# Nanobody design against a bacterial anti-sigma factor antagonist

The target is a bacterial anti-sigma factor antagonist: MQASILNEAGKAVIKLVGRFDFNTHREFRGSYEPLVSDTSVRSVVVDFSGVDYLDSSALGMLLMLRDKLGGANKEVALTGVRGNVKQVLDIANFGKLFQIS

The starting nanobody, numbered sequentially along its chain: EVQLVESGGGLVQPGGSLTLSCAASGFTFSKYAMAWYRQAPGKKRELVAGILSDGSSNYMDSVKGRFTISRDNAKNSVYLQMNSLRAEDTAVYYCATNLKYDYFGWYAIFSADLWGQGTLVTVSS

The two are predicted to dock like this:
């Protein structure tokens, strides 16, 4: 998996490409961890449009992201949710935890 | 006192096997996800494998198919069976968890902040 960040005027978009699974925890944490303390960032969007697979361990990583950014008073949303990603997030009822589009 | 104590490390030839053990004390072991991490000389500590309280397990691709994580809740222990060992597996291996996050399972593994002292595994011909 690759994670890339585009930061525009207080909105950061984390674009994920590939498989989001147990092996990706370090790269995923590295993508959002700097944003937690970045005072110029007010909202973060995780873009799944390039993700073709997501497993249950990735759900834990998303909860960690939500916990860290929410503790820093930053808005968090998920976008580009479709296919396998949508199925996994729907089964886990993540719509209760995130703004998903 | 909360403790994690690793054992079972040693010197082994490439292709060999070892079993690592981690004895936990001072908390309700069966509630918590457990992980093995390792740190090779000059490298950052990296995740190897994790196991949830219900026995569900997962592995980094570098060890998948060669390593097996398991737990025995009656003995408050987690194990790492390492087969087909390679030189790149040489590292200090740490047992780890995070006692704040039993609710999230995998989250506790990724955010580990409670560590044992480690056990050294050397794979050398």

Every structure and every effect on binding described here is predicted by computation, not measured.

## 1. Position 111

The first substitution is S to E at position 111 in CDR3, where the serine rests against target M64. The variant scores above the start and becomes the working design. E111 keeps that contact and adds salt bridges to target R29 and K68, so charge pairing probably explains the gain.

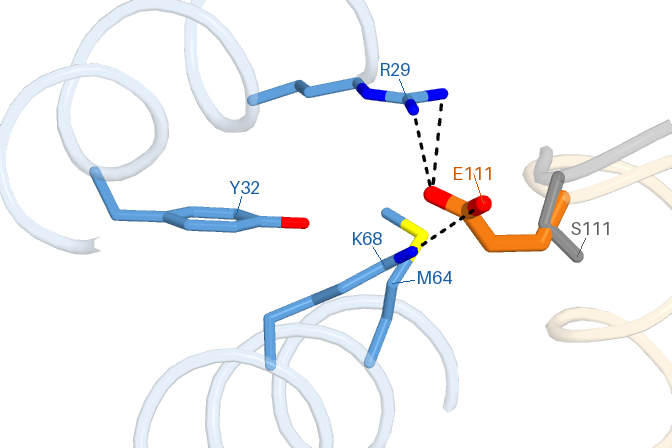
S to E at position 111, with the old side chain gray, the new one orange, and target R29, Y32, M64 and K68 blue. Each close-up shows one of several predicted models, with close polar atoms joined by dashes; only those that persist from model to model count as bonds in the text.

## 2. Positions 31 and 100

This variant combines K to S at position 31 in CDR1 with K to R at position 100 in CDR3. Neither lysine consistently touches the target. It scores above the working design, and both substitutions stay.

S31 makes no lasting contact, and R100 only grazes target D67. Binder I109 now meets target F22, while binder W106 trades a hydrogen bond to target S56 for packing on G60. This comparison alone cannot divide the credit.

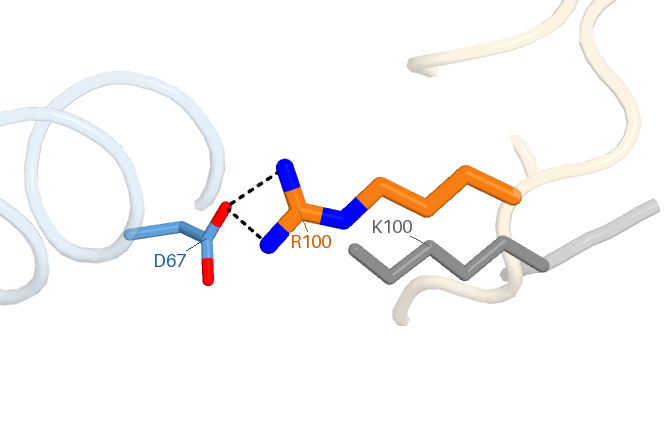
K to R at position 100, beside target D67.

## 3. Positions 100 and 103

Next come R to S at position 100 and Y to F at position 103, where the old CDR3 residues brush target D67 and lie against L63, respectively. The pair scores below the working design and is dropped. Neither new residue holds a contact, and binder W106 leaves target G60. The loop seems less well seated, though either substitution could be responsible.

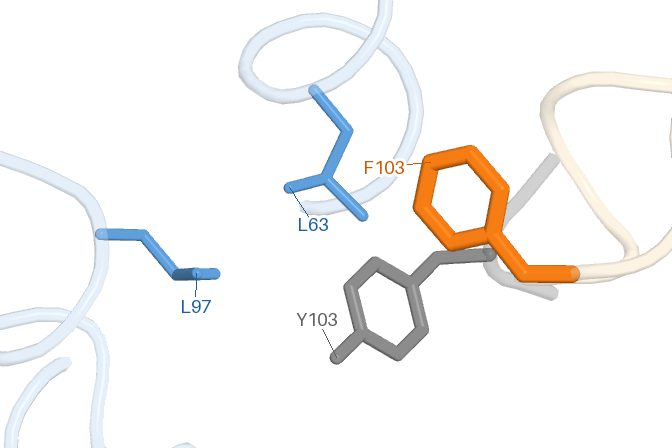
Y to F at position 103, with target L63 and L97.

## 4. Position 100

R to K at position 100 restores the original lysine in place of the arginine that skims target D67. The result scores below the working design, so R100 stays. Lysine has the same charge but finds no steady partner. Arginine's longer reach may help, although so faint a contact is a thin explanation.

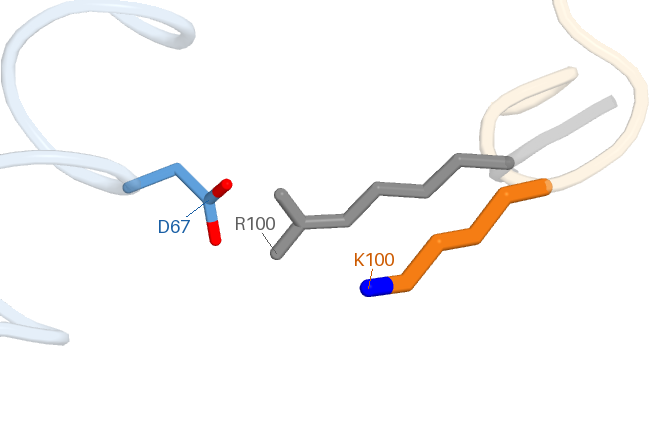
R to K at position 100, near target D67.

## 5. Position 58

In CDR2, N to R at position 58 replaces an asparagine that touches target F22 and hydrogen-bonds to D55. This scores below the working design and is set aside.

R58 keeps target F22, forms a salt bridge with D55 and hydrogen-bonds to target S56, as binder W106 now does too. However, W106 loses target G60 and binder I109 loses F22. The lost packing may outweigh the new polar bonds.

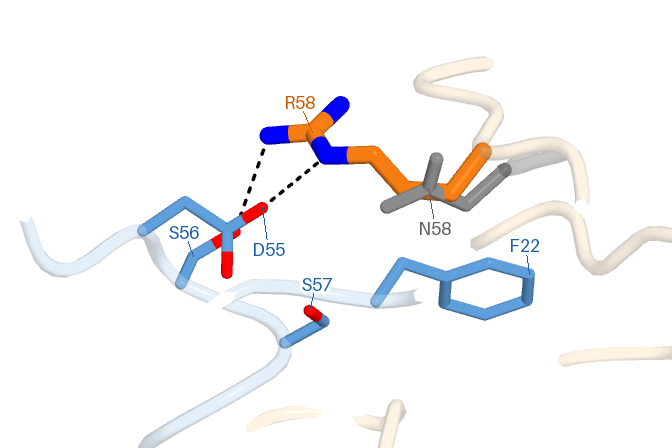
N to R at position 58, with target F22, D55, S56 and S57.

## 6. Positions 58 and 112

N to E at position 58 comes with A to P at position 112 in CDR3. The asparagine engages target F22 and D55, while the alanine has no regular partner. Together they score above the working design and are carried forward.

E58 still meets target F22 but sits near the like charge of D55, which hardly explains a gain. P112 stays off the target, while its neighbor E111 gains packing against target R29. Proline might stiffen the loop helpfully, but its effect is not isolated.

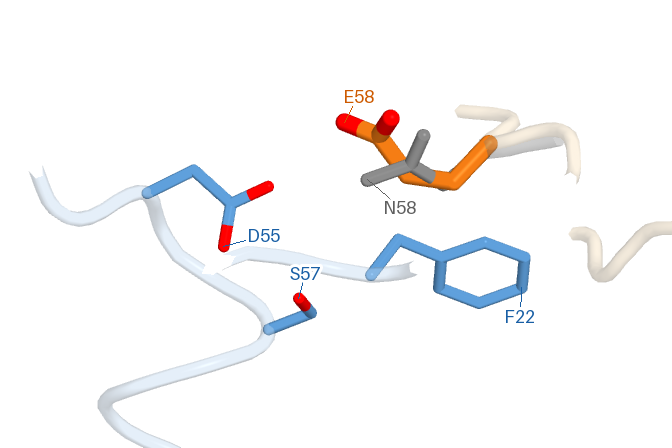
N to E at position 58, with target F22, D55 and S57.

## 7. Position 110

F to G at position 110 changes a CDR3 residue that lies among target F22, H25, S57, M61 and M64. The variant scores far below the working design, and F110 is retained. No reliable bound arrangement emerges, so there are no new contacts to read. The ring probably anchors the loop in this largely hydrophobic patch, and glycine may also loosen the backbone.

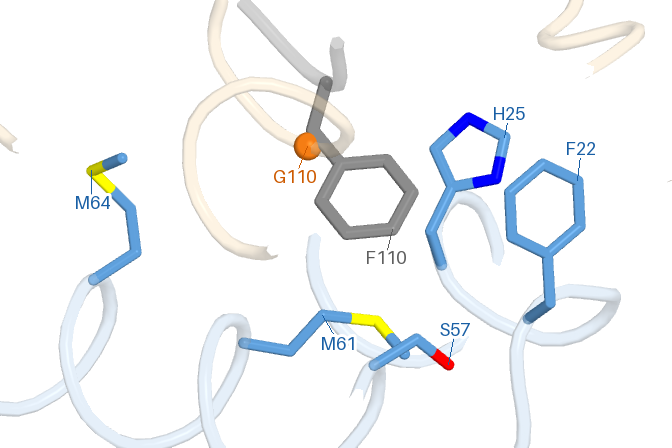
F to G at position 110, with target F22, H25, S57, M61 and M64.

## 8. Positions 101 and 103

Two CDR3 tyrosines change, Y to R at position 101 and Y to W at position 103. Only Y103 has a steady partner, target L63. Scoring above the working design, this variant takes its place.

R101 remains unengaged, W103 lies against target D67, and binder F104 gains contact with target G60 and M64. The larger ring may settle its neighbor onto the helix, though R101 could also contribute.

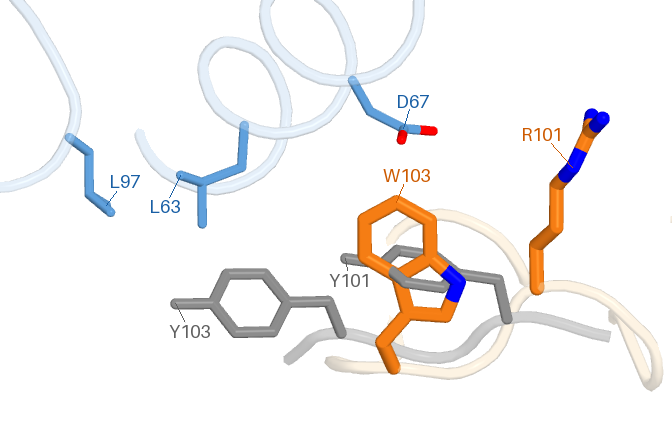
Y to W at position 103 and Y to R at position 101, with target L63, D67 and L97.

## 9. Position 58

E to L at position 58 replaces the glutamate lying against target F22 and close to D55. Leucine scores below the working design and is not kept. It preserves the F22 contact and removes the like-charge pairing, yet binder F104 loses target G60 and M64, and binder W106 loses F22. Position 58 may therefore influence how CDR3 sits.

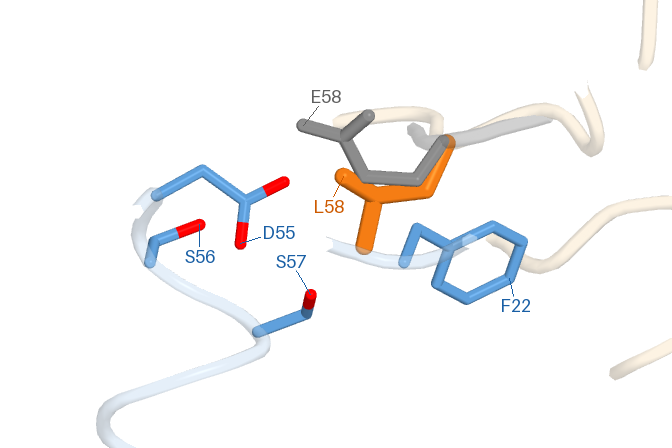
E to L at position 58, with target F22, D55, S56 and S57.

## 10. Positions 103 and 104

Here W to D at position 103 joins F to G at position 104. The tryptophan touches target D67, and the phenylalanine covers G60, L63 and M64. The combination scores below the working design, which stands.

Neither replacement keeps a contact. Binder M60 also loses target H25, although W106 gains a hydrogen bond to the backbone of target S56. Lost aromatic packing is the likely cost, with each position's share unknown.

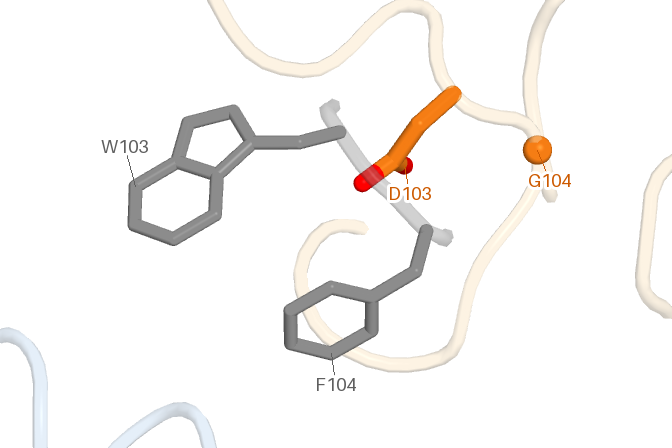
F to G at position 104 and W to D at position 103, with the old binder laid onto the new pose and no target residue near enough to draw.

## 11. Positions 58 and 107

E to L at position 58, beside target F22 and D55, returns with Y to M at position 107. This CDR3 tyrosine leans on target M64 and K68 and hydrogen-bonds to D67. The variant scores far below the working design and is discarded.

L58 keeps target F22, M107 holds no contact, and binder F104 again loses target G60 and M64. Since L58 alone costs less, the further drop likely reflects the missing tyrosine ring and hydroxyl.

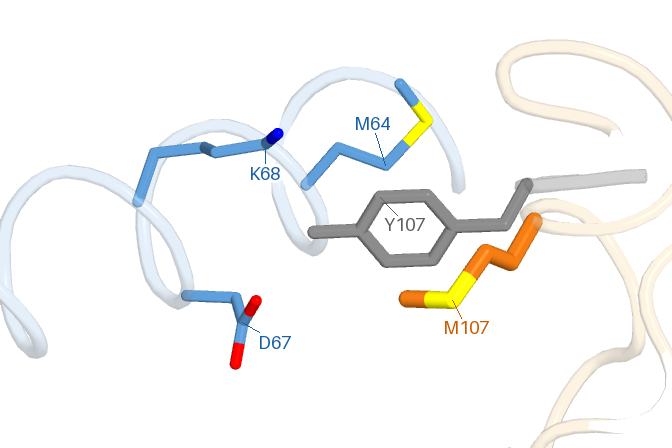
Y to M at position 107, with target M64, D67 and K68.

## 12. Positions 59 and 106

Y to G at position 59 in CDR2 accompanies W to Q at position 106 in CDR3. Y59 only brushes target F22 and N23, whereas W106 rests on F22, S57 and G60. This pair scores far below the working design, and neither is adopted.

The complex cannot be modelled with confidence. Glutamine probably cannot replace the broad tryptophan surface, but glycine at 59 could also unsettle the nanobody's fold.

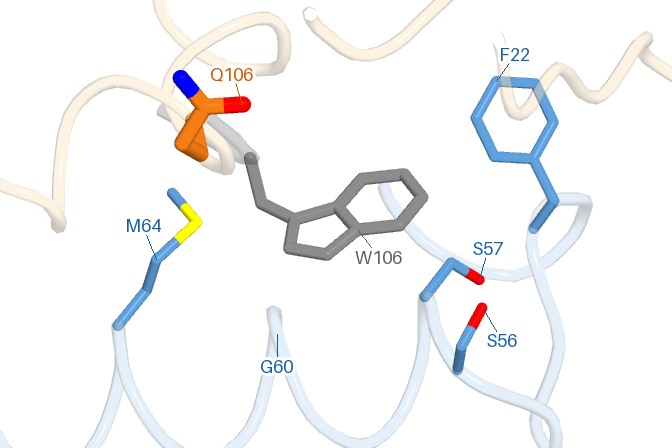
W to Q at position 106, with the variant laid onto the earlier design's pose beside target F22, S56, S57, G60 and M64.

## 13. Positions 104 and 111

The substitutions are F to V at position 104 and E to D at position 111. F104 covers target G60, L63 and M64. E111 touches target R29 and M64, pairs with R29 and K68, and lies near E33. The result scores below the working design and is left behind.

V104 has no stable contact, while D111 keeps both salt bridges and the R29 packing but loses target M64. Shorter reach at either position could account for the decline.

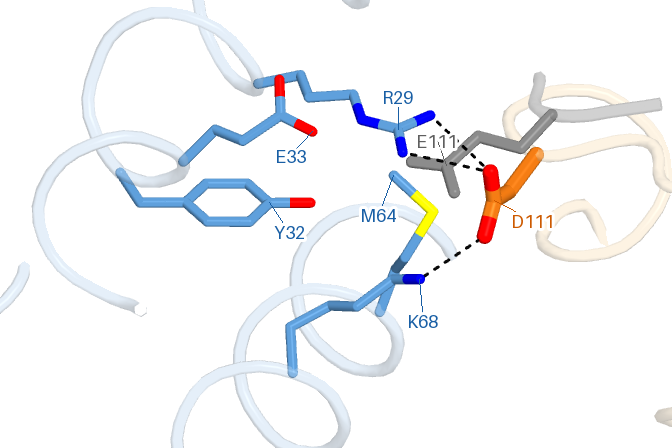
E to D at position 111, with target R29, Y32, E33, M64 and K68.

## 14. Positions 56 and 58

Within CDR2, S to R at position 56 is paired with E to G at position 58. The serine has no steady partner, and the glutamate sits against target F22, near D55. The variant scores far below the working design and goes no further.

R56 just reaches the target's own S56, G58 scarcely meets target F22, and binder F104 loses target G60. Uncovering F22 is a plausible cost, though the bulky arginine may share the blame.

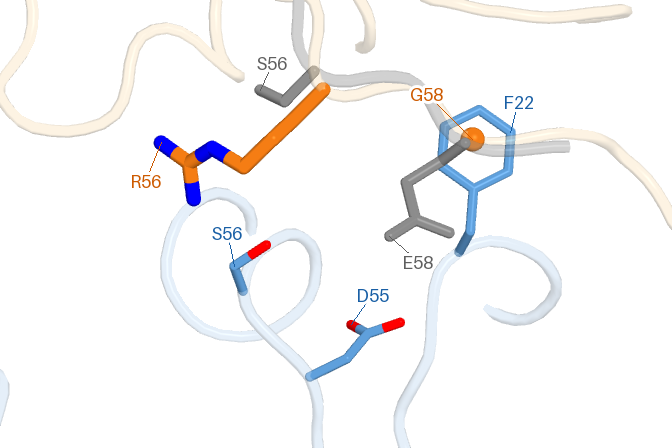
E to G at position 58 and S to R at position 56, with target F22, D55 and S56.

## 15. Position 58

E to M at position 58 puts a flexible, neutral side chain where glutamate adjoins target F22 and D55. Methionine scores below the working design, so E58 remains.

M58 touches target F22 and binder W106 gains target M64, but the CDR3 contacts lost with leucine disappear again. This supports an indirect role for glutamate, although its own contacts do not show how.

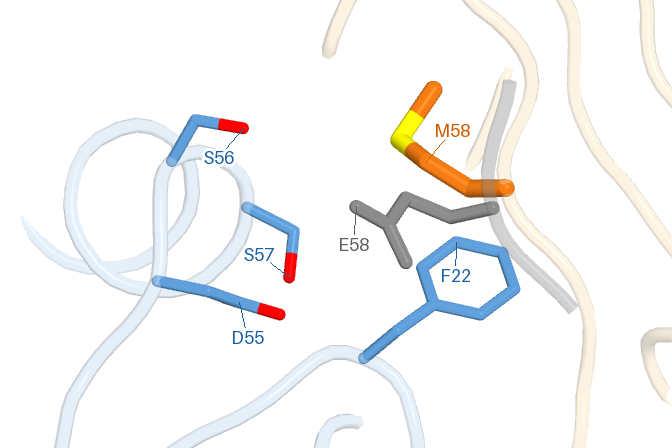
E to M at position 58, with target F22, D55, S56 and S57.

## 16. Positions 107 and 110

Y to F at position 107 is combined with F to L at position 110. Y107 touches target M64 and K68 and hydrogen-bonds to D67, while F110 contacts F22, H25, S57, M61 and M64. The pair scores far below the working design and is rejected.

F107 lies on target L63, M64 and D67 without the hydrogen bond. L110 loses target F22 and S57 but adds a backbone hydrogen bond to R29. Neighboring contacts shift, with binder W103 reaching target L97 and F104 trading target M64 for L59. The missing hydroxyl, the missing ring or both may displace the loop.

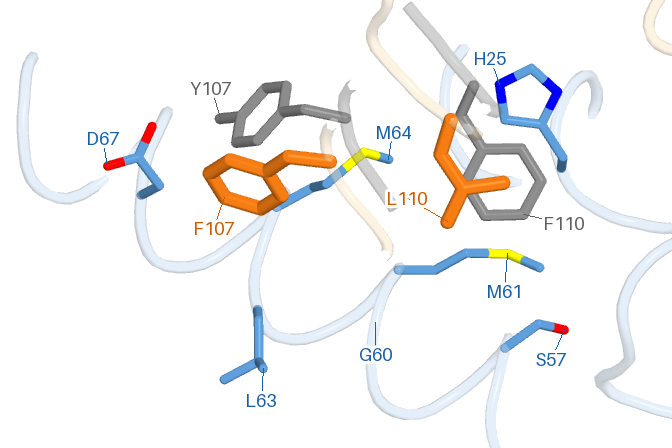
F to L at position 110 and Y to F at position 107, with target H25, S57, G60, M61, L63, M64 and D67.

## What the target wants from a binder

The best design is variant 8, which carries S31, E58, R100, R101, W103, E111 and P112. It scores far above the start and has a confidently predicted interface.

Its sequence is: EVQLVESGGGLVQPGGSLTLSCAASGFTFSSYAMAWYRQAPGKKRELVAGILSDGSSEYMDSVKGRFTISRDNAKNSVYLQMNSLRAEDTAVYYCATNLRRDWFGWYAIFEPDLWGQGTLVTVSS

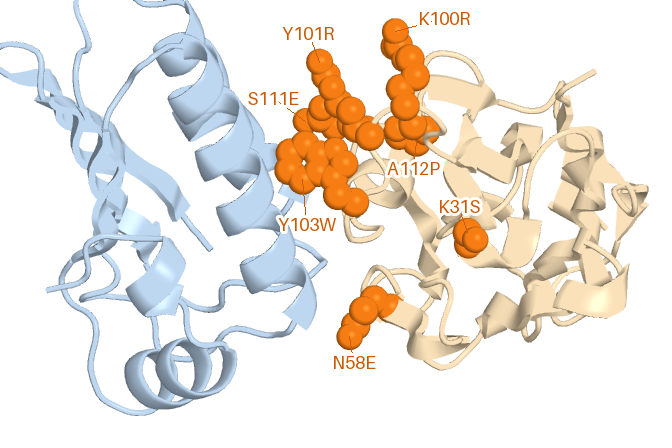
The whole final complex, with the target pale blue, the binder pale orange and side chains that differ from the start as orange spheres.

The predictions favor an aromatic CDR3 covering target F22 and the helical surface from S57 to K68. The clearest case is binder F110. Paired substitutions also support W103, F104, W106 and Y107, whose hydrogen bond reaches target D67. At position 111, they favor a glutamate that pairs with target R29 and K68 while still touching M64.

At binder position 58, glutamate is preferred to leucine or methionine despite nearby target D55, and at 100 arginine is preferred to lysine. Framework R45, L47, M60 and D61 contact the target's F22 to R26 stretch, but their alternatives are untested.

For predicted binding, avoid shrinking the interface aromatics, putting glycine at contact positions, or gaining a salt bridge at the expense of CDR3 packing.